The target is the large ribosomal subunit protein uL23 from Ruegeria pomeroyi.

Target sequence: MSAKAQHYDVIRKPIITEKSTMASENGAVVFEVSIDSNKPQIKEAVESLFGVKVKAVNTTITKGKVKRFRGQLGKRKDVKKAYVTLEEGNTIDVSTGL

Starting antibody Fv, numbered sequentially along each chain: VH: QVQLVQSGAEVKKPGSSVKVSCKASGYTIKNSLMHWVRQAPGQGLEWIGYIFPILGSTEYNQKFKDKATITADESTNTAYMELSSLRSEDTAVYYCARGFIPLNYWGQGTLVTVSS VL: DIQMTQSPSTLSASVGDRVTITCSASSSVYYLHWYQQKPGKAPKLLIYTTSKLASGVPARFSGSGSGTEFTLTISSLQPDDFATYYCHQLNGLPLTFGQGTKVEVK

Folding the sequences together gives this model.
């Protein structure tokens, strides 16, 4: 499957946090993903973009904070994170540029 | 083999800008994080930020958010960091480094000297 | 931000000494990495994920620790080991380094 523009719309950026670092011990990489994406779309996008095989996808949503600015209500966007577990022998970023 | 080769030393006046390059060989920068780290004379290491070119995403240390701009050119396999509004305190060696967990390849460093 | 504090800042030692460097994090970190830097050179990865030796690193180097307290140990210091050592966390942004420990000739 070739990479398409919509795959770049699904996978937004890598997440580097304590929880994402803990996930790497189990062969997982964490991405911020489109709020509208589902697990099959995330799997397809990761496999297509990075040329890897995905074993599992788990997602979480972090709710956006509500803030006031000059008396007007504003809400930050909800953030969806995907914990993407790779099949054995598959890596992203640290695959050494083979 | 992976190598990161940075542009040469720069001497700049306060208020100017500089763009440091980091050309990669042995891999394609598109698929990997590229970090920038600085080291002022006699000081330790400070993380500036990274770019993940395949996603077009960047992250910056808040300290450098208004100072540094990190970009990449996939066609030349080169990452860049531009420093603006240079001050004498920006005098440092600037490194590019590749990796996610861990940072396993480093450029040779680029000395940027800011003096009047 | 996670602050990384190394102890000591400078250490005078002789060849053959056992050298211990500690790194304290201001909050819990899962992995800790160690870098070696010699004058005029880029940092070199020494230990990753707390205890794993990077390729080509001699067995006299070891790392341990968890939570907020981590240790780099050189079991028998060699002439090649006089350098500055940095701990580094990738658990959260901004990524941070310890201030460094310079190991110098006694």
């Amino acid at each position: 499957m070739s990479a398409k523009a919509q795959h770049y719309d699904v996978i937004r950026k890598p997440i580097i946090t304590e929880k994402s670092t803990m996930a790497s011990e189990n062969g997982a990489v964490v991405f911020e993903v489109s709020i509208d994406s589902n697990k099959p779309q995330i799997k397809e996008a990761v496999e297509s973009l990075f040329g890897v095989k995905v074993k599992a996808v788990n997602t979480t949503i972090t709710k956006g904070k509500v803030k006031r600015f000059r008396g007007q209500l504003g809400k930050r966007k909800d953030v969806k994170k995907a914990y993407v577990t790779l099949e054995e022998g598959n890596t992203i970023d640290v695959s050494t540029g083979l | 083999q992976v190598q990161l080769v940075q542009s040469g030393a720069e001497v700049k006046k306060p208020g100017s800008s500089v763009k440091v390059s980091c050309k990669a060989s042995g891999y394609t920068i598109k698929n990997s994080l590229m970090h920038w780290v600085r080291q002022a004379p006699g000081q330790g290491l400070e993380w500036i930020g990274y770019i993940f070119p395949i996603l077009g995403s960047t992250e910056y240390n808040q300290k450098f958010k208004d100072k540094a701009t990190i970009t990449a050119d996939e066609s030349t396999n080169t990452a860049y960091m531009e420093l603006s509004s240079l001050r004498s305190e920006d005098t440092a060696v600037y490194y590019c480094a590749r990796g996610f967990i861990p940072l396993n390849y480093w450029g040779q460093g680029t000395l940027v000297t800011v003096s009047s | 931000d996670i602050q990384m504090t190394q102890s000591p800042s400078t250490l005078s030692a002789s060849v053959g000494d056992r050298v211990t460097i500690t790194c304290s994090a201001s909050s819990s970190v899962y992995y800790l990495h160690w870098y070696q830097q010699k004058p005029g050179k880029a940092p070199k990865l020494l230990i990753y994920t707390t205890s794993k030796l990077a390729s080509g690193v001699p067995a006299r180097f070891s790392g341990s620790g968890s939570g907020t307290e981590f240790t780099l140990t050189i079991s028998s210091l060699q002439p090649d080991d006089f350098a500055t050592y940095y701990c580094h966390q990738l658990n959260g942004l901004p990524l941070t380094f310890g201030q460094g420990t310079k190991v110098e000739v006694k």

All structures and outcomes here come from a prediction model rather than measurement, so real binding may differ.

What does VH Tyr50Asp + VH Ile101Arg + VL Leu93Pro do to the starting design? Predicted affinity falls sharply. VH Tyr50 lies against the target's Pro14 and Ile16, while the other two original residues only graze the target. The variant cannot be placed reliably, but trading an aromatic ring for a charge beside nonpolar side chains is a plausible cause.

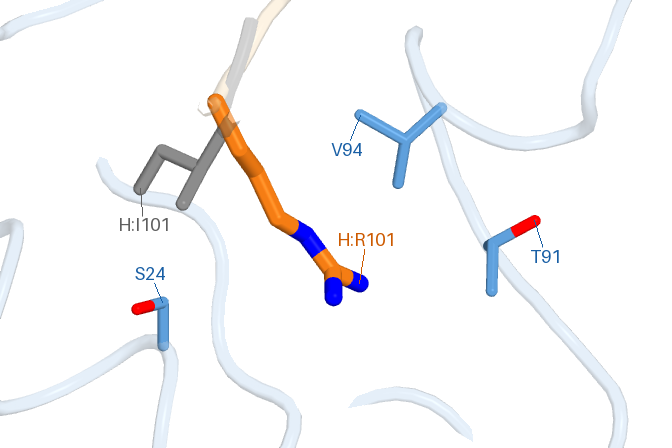
VH Ile101Arg, laid onto the earlier design's pose near target Ser24, Thr91 and Val94, with the old side chain gray, the new one orange and target residues blue. These views use one predicted model apiece and draw its polar contacts as dashes; the text counts only contacts that most of the models share.

How does VH Tyr50Ile + VL Leu93Arg + VL Leu95Met fare? It is predicted to weaken binding, and its position on the target is uncertain. Isoleucine keeps VH 50 nonpolar but lacks the broad ring that covers target Pro14 and Ile16. Both VL leucines brush that same Ile16, so their replacement may also matter.

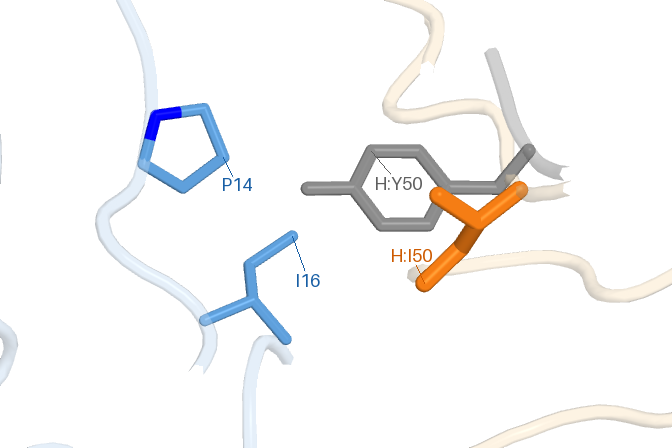
VH Tyr50Ile with target Pro14 and Ile16.

What happens with VH Asn31Arg + VH Phe100Trp + VH Ile101Tyr? The predicted effect is positive, and this becomes the best design so far. In CDR-H1, Arg31 replaces a glancing contact with a hydrogen bond to the backbone of target Leu49 and packing against target Phe50. In CDR-H3, Phe100 meets target Ile16 and Val94, whereas Trp100 spreads across Pro14, Ile16, Val29 and Asp93. VH Tyr101 hydrogen-bonds to the target backbone at Ile16 and Thr17, which isoleucine cannot do with its side chain. Longer reach probably helps, though the antibody also shifts and no substitution can take sole credit.

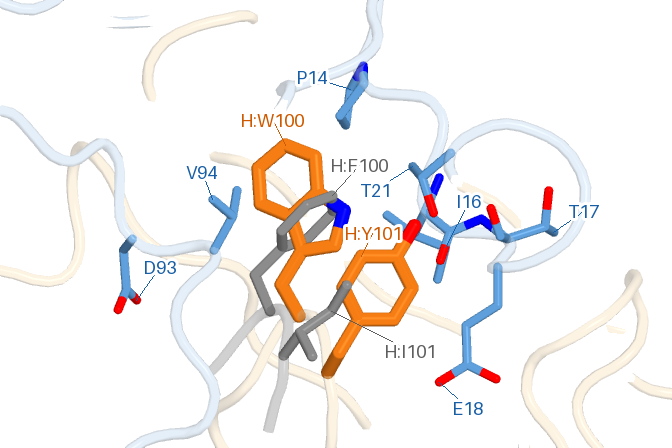
VH Phe100Trp + VH Ile101Tyr with target Pro14, Ile16, Thr17, Glu18, Thr21, Asp93 and Val94.

Does VH Ser32Asn + VH Ser57Tyr + VL Val29Leu change the picture? It is predicted to be tolerated, with no clear gain, and is not kept. VH Asn32 preserves serine's hydrogen bond to target Asp93, and VH Tyr57 adds one to target Lys13 while reaching Pro14. VL 29 stays out of contact. Losses by VH Ile54 and Leu55, at target Leu49 and Phe31 respectively, may offset the additions.

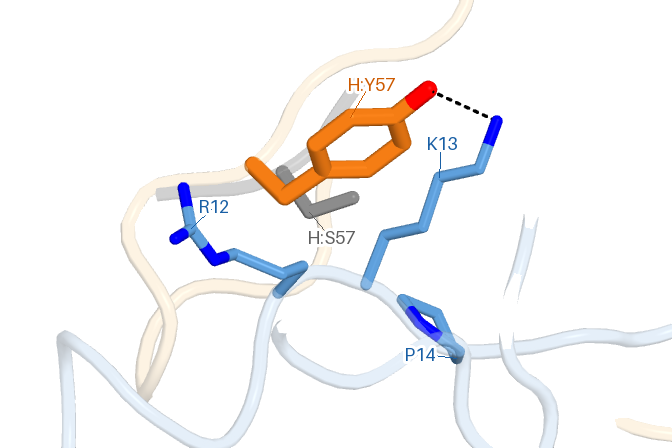
VH Ser57Tyr with target Arg12, Lys13 and Pro14.

What follows from VH Leu55Phe + VL Tyr31Lys + VL Tyr48Arg? The combination is predicted to be highly damaging, and no dependable complex emerges. VH Leu55 fits against target Ile11, Lys13 and Phe31, where a rigid ring may sit poorly. VL Tyr31 also gives up the ring that rests on target Glu18 and Met22, while framework residue VL Tyr48 has no steady contact to lose.

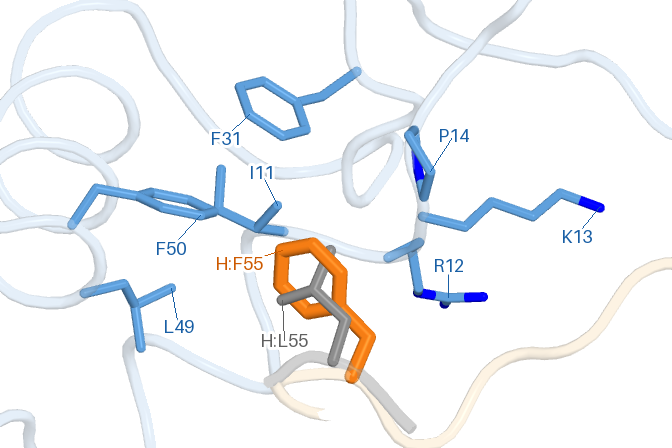
VH Leu55Phe with target Ile11, Lys13, Pro14 and Phe31.

Where does VH Tyr101Phe + VL Tyr30Lys + VL Leu90Val lead? Predicted affinity falls. Without a hydroxyl, VH Phe101 loses the hydrogen bonds to the backbone of target Ile16 and Thr17. VL Lys30 moves from target Lys19 and Met22 to Glu18, but VL Val90 and VL His33 no longer hydrogen-bond to that glutamate. The loss of these polar links probably contributes.

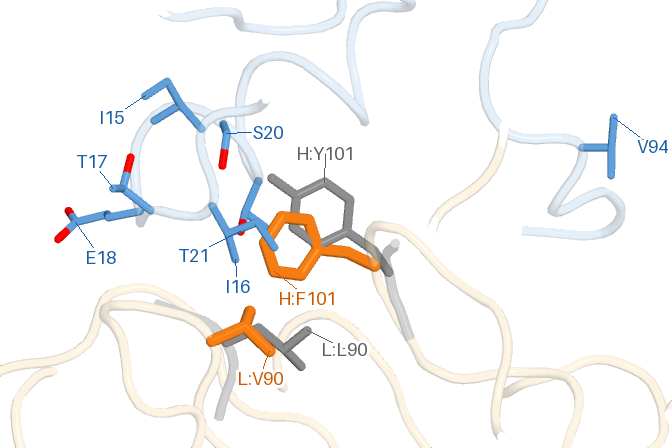
VH Tyr101Phe + VL Leu90Val with target Ile16, Thr17, Glu18, Ser20 and Thr21.

And VH Ser57Tyr + VH Tyr101Arg + VL Tyr48Phe? This variant is predicted to strengthen binding and becomes the best design so far. VH Tyr57 again bonds to target Lys13 and covers Pro14. VH Arg101 gives up tyrosine's hydrogen bonds but lies along target Ile16 and Glu18, a setting that may suit its long chain and positive tip. VL Phe48 and VH Pro102 now meet the target's terminal Leu98. These gains seem to outweigh losses such as the salt bridge from VH Glu59 to target Lys13.

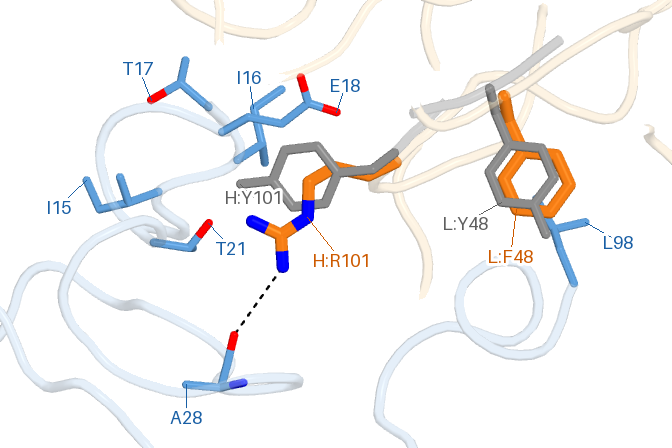
VH Tyr101Arg + VL Tyr48Phe with target Ile16, Glu18, Thr21 and Leu98.

What comes of VH Arg101Tyr + VL Tyr30Lys + VL Tyr31Leu? The predicted effect is negative. The restored VH Tyr101 does not recover its earlier contacts with target Ile16 and Thr17, and bonds to the Ser20 backbone instead. VL Lys30 trades target Lys19 for Glu18, while VL Leu31 leaves Glu18 and VL His33 loses its bond there. A new salt bridge from VL Lys52 to target Glu25 apparently cannot compensate.

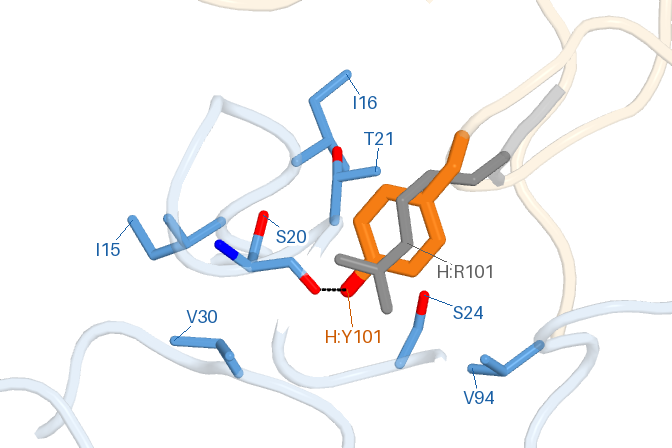
VH Arg101Tyr with target Ile16, Ser20, Thr21, Ser24 and Val94.

How about VH Leu55Asp + VH Arg101Tyr + VL Tyr30Ser? Predicted affinity falls steeply. VH Leu55 nestles among target Tyr8, Ile11 and Lys13, but the short, charged aspartate hardly reaches the surface. VH Tyr101 makes only faint contacts, VL Ser30 moves from target Lys19 to Met22, and VL Tyr31 and His33 let go of target Glu18. Loosening both regions together may explain the size of the drop.

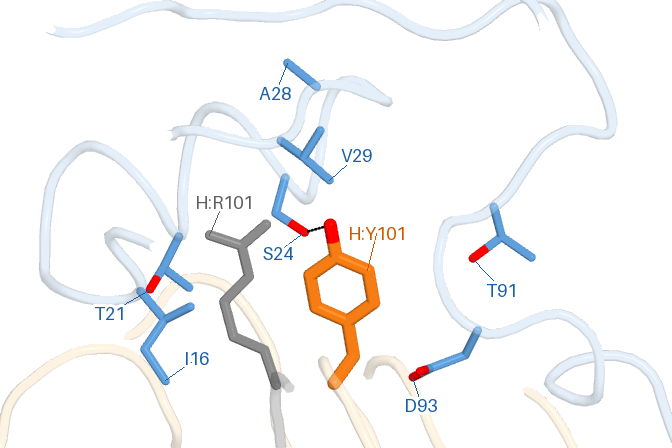
VH Arg101Tyr with target Ile16, Ser24, Ala28, Val29 and Asp93.

What is the effect of VH Phe52Tyr + VH Tyr57Ile + VL Asn91Asp? It is predicted to weaken binding, even though VH Glu59 regains its salt bridge. VH Tyr52 keeps the contacts with target Pro14 and Phe50, but brings a hydroxyl to a nonpolar patch. VH Ile57 loses target Pro14 and the hydrogen bond to Lys13. VL Asp91 stays beside target Lys19 without asparagine's backbone hydrogen bond, so an opposite charge does not guarantee a better fit.

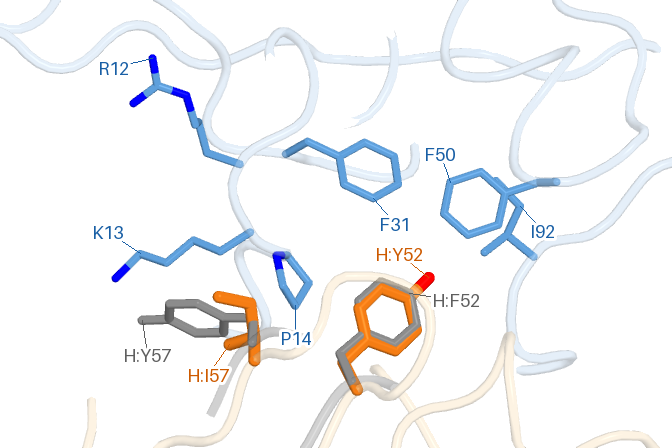
VH Phe52Tyr + VH Tyr57Ile with target Lys13, Pro14, Phe31 and Phe50.

What if the substitutions are VH Leu33Ile + VH Leu55Gly + VL Leu90Pro? They are predicted to be damaging. VH Ile33 exchanges target Ile16 and a backbone bond to Asp93 for Pro14. Glycine leaves VH 55 with nothing to set against target Ile11 and Lys13, and VL Pro90 loses the backbone bond to target Glu18. The antibody shifts and VH Phe52 takes over some vacated contacts, but VH Trp100 comes off target Ile16.

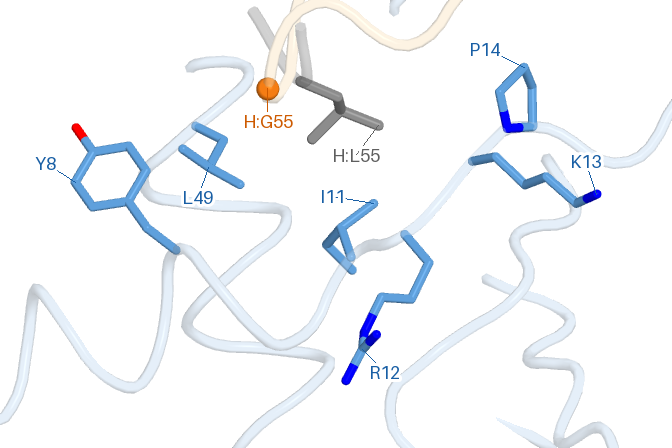
VH Leu55Gly with target Tyr8, Ile11 and Lys13.

How does the design respond to VH Tyr50Phe + VH Arg101Tyr + VL Tyr30Val? Predicted affinity goes down. VH Phe50 still covers target Pro14 and Ile16, so the contacts reveal no cost from its missing hydroxyl. The likelier causes are VH Tyr101, which merely skims the target where arginine lies along Ile16 and Glu18, and VL Val30, which swaps target Lys19 for Met22.

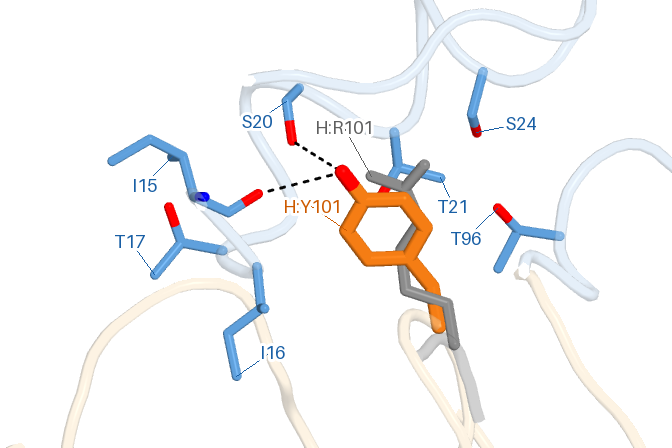
VH Arg101Tyr with target Ile16, Thr21, Ser24 and Thr96.

What does VH Tyr50Trp + VH Gly99Ser + VL Phe48Val bring? The predicted effect is negative. VH Trp50 keeps target Ile16 but trades Pro14 for Thr96, VH Ser99 remains marginal, and the smaller VL Val48 no longer reaches target Leu98. The antibody settles differently, with VH Trp100 off target Pro14 and Ile16. Extra bulk at VH 50 may disturb this central packing.

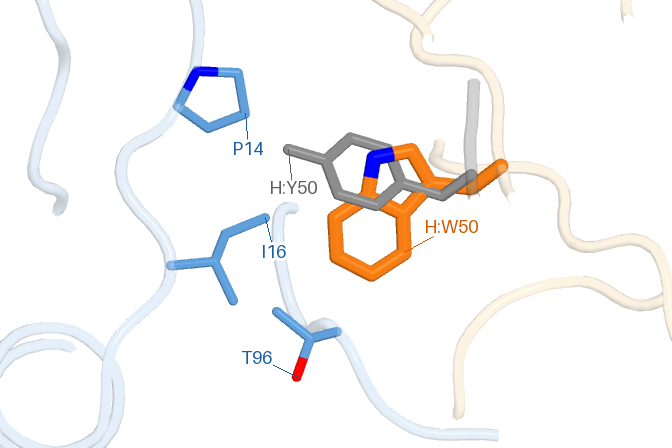
VH Tyr50Trp with target Pro14, Ile16 and Thr96.

How does VH Ser32Asn + VH Phe52Leu + VL Leu90Ile compare? It is predicted to be advantageous and is carried forward as the best design so far. VH Asn32 leaves serine's hydrogen bond to target Asp93 and rests against Val94. VH Leu52 still meets target Pro14 and Phe50, and VL Ile90 retains the backbone bond to target Glu18. These contacts do little to explain the gain. A subtly better fit is possible, since VH Trp100 now reaches target Ile92 and VL Tyr31 regains target Met22.

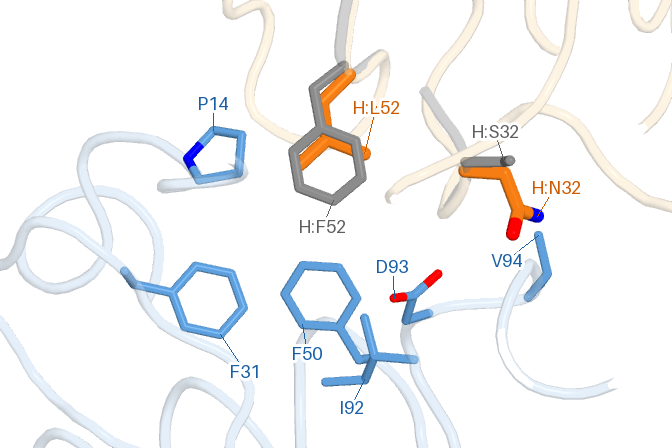
VH Phe52Leu + VH Ser32Asn with target Pro14, Phe50, Asp93 and Val94.

What about VH Tyr50Leu + VH Ile54Arg + VH Tyr57Phe? This set is predicted to weaken binding. VH Arg54 keeps isoleucine's contacts with target Leu49 and Phe50, but bonds to the Leu49 backbone in place of VH Arg31. VH Phe57 packs as tyrosine does. VH Leu50 loses target Pro14, and as the antibody shifts VH Trp100 loses target Phe31, so poorer central packing is a reasonable suspect.

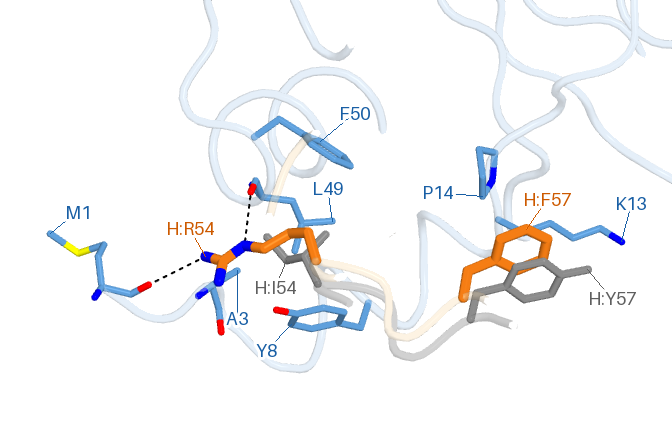
VH Ile54Arg + VH Tyr57Phe with target Lys13, Pro14, Leu49 and Phe50.

What results from VH Leu55Tyr + VL His33Trp + VL Leu93Arg? The predicted effect is strongly negative, with no trustworthy docking to inspect. The substitutions replace the VH leucine against target Ile11 and Lys13, the VL histidine bonded to target Glu18, and the VL leucine against target Thr17. All the newcomers are larger, so crowding is possible.

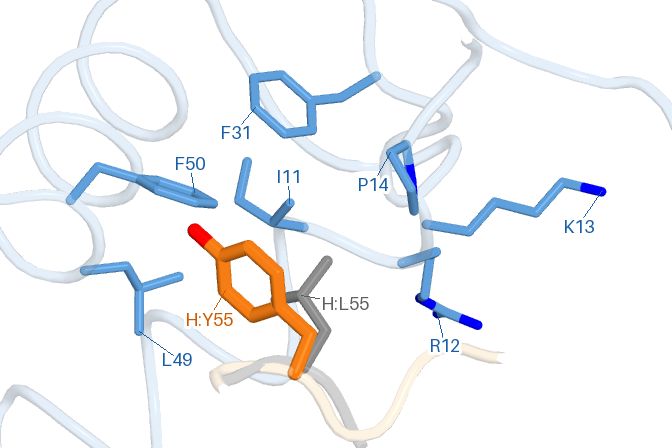
VH Leu55Tyr, laid onto the earlier design's pose, with target Ile11, Lys13, Pro14 and Phe31.

Where does VH Arg31His + VH Leu55Phe + VH Gly99Leu leave the design? Predicted affinity falls a long way, and the complex is too uncertain to read. Histidine may be too short to reach the target Leu49 backbone as VH Arg31 does. VH 55 again swaps leucine for a ring, and VH Leu99 adds bulk where glycine passes close to target Ser95.

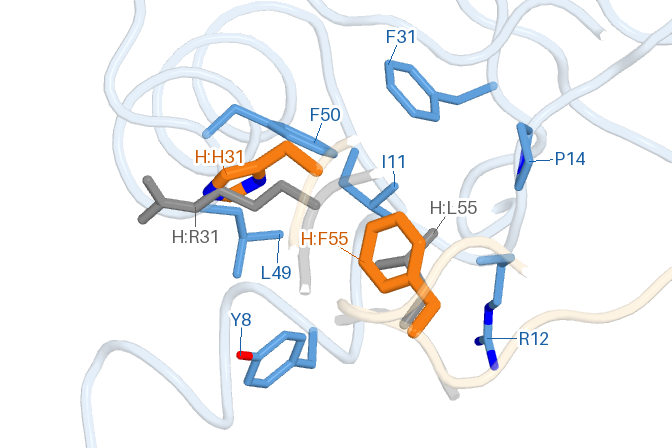
VH Leu55Phe + VH Arg31His with target Ile11, Phe31, Leu49 and Phe50.

What happens under VH Leu55Glu + VL Tyr31Thr + VL Asn91Ser? The variant is predicted to weaken binding greatly, and its placement is unresolved. Glutamate at VH 55 could in principle pair with target Lys13, but it puts a charge beside nonpolar Ile11. The VL substitutions shorten side chains that rest on target Glu18, Met22 and Lys19, probably sacrificing packing there too.

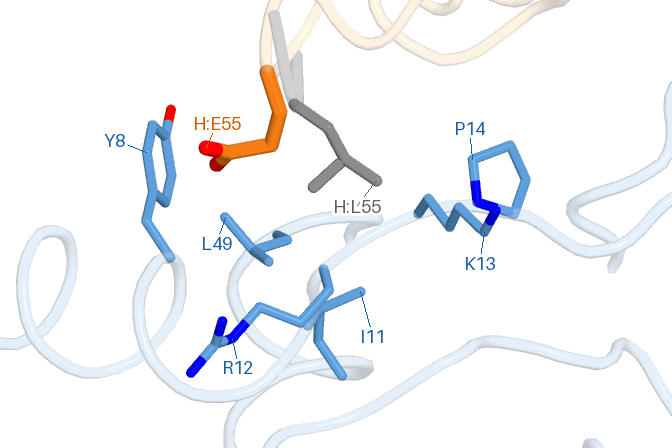
VH Leu55Glu, laid onto the earlier design's pose, with target Tyr8, Ile11, Arg12 and Lys13.

The best design overall is the one produced by VH Ser32Asn + VH Phe52Leu + VL Leu90Ile. Relative to the start, it carries VH Asn31Arg + Ser32Asn + Phe52Leu + Ser57Tyr + Phe100Trp + Ile101Arg and VL Tyr48Phe + Leu90Ile. Its predicted affinity is much higher, and its interface is modelled with confidence.

Final sequence: VH: QVQLVQSGAEVKKPGSSVKVSCKASGYTIKRNLMHWVRQAPGQGLEWIGYILPILGYTEYNQKFKDKATITADESTNTAYMELSSLRSEDTAVYYCARGWRPLNYWGQGTLVTVSS VL: DIQMTQSPSTLSASVGDRVTITCSASSSVYYLHWYQQKPGKAPKLLIFTTSKLASGVPARFSGSGSGTEFTLTISSLQPDDFATYYCHQINGLPLTFGQGTKVEVK

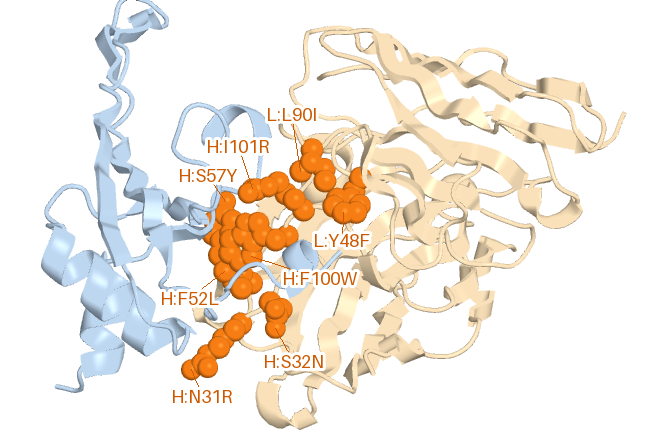
The whole final complex, with the target pale blue, the binder pale orange and the side chains that differ from the start as orange spheres.

The predictions favor a binder that covers target Pro14 and Ile16 with aromatic rings: tyrosine at VH 50 and tryptophan at VH 100, the latter extending to target Val29, Phe31 and Ile92. Around this core they favor aliphatic residues at VH 52, 54 and 55 against target Phe50, Leu49 and Ile11, and tyrosine at VH 57 over target Lys13. Arginine suits VH 31 and, in the final setting, VH 101, where it reaches the target backbone at Leu49 and Ile16 respectively. In VL, they favor Tyr30 and Tyr31 over target Glu18, Lys19 and Met22, with His33 bonding to Glu18, backbone bonds from Ile90 and Asn91, and Phe48 against target Leu98.

The predictions argue against replacing VH Leu55, whether with a ring, an acid or glycine, and against changing VH Tyr50, VL Tyr30, VL Tyr31 or VL Leu93. Every variant that did so is predicted to bind less well, although the substitutions always came in groups, so each individual preference remains an inference.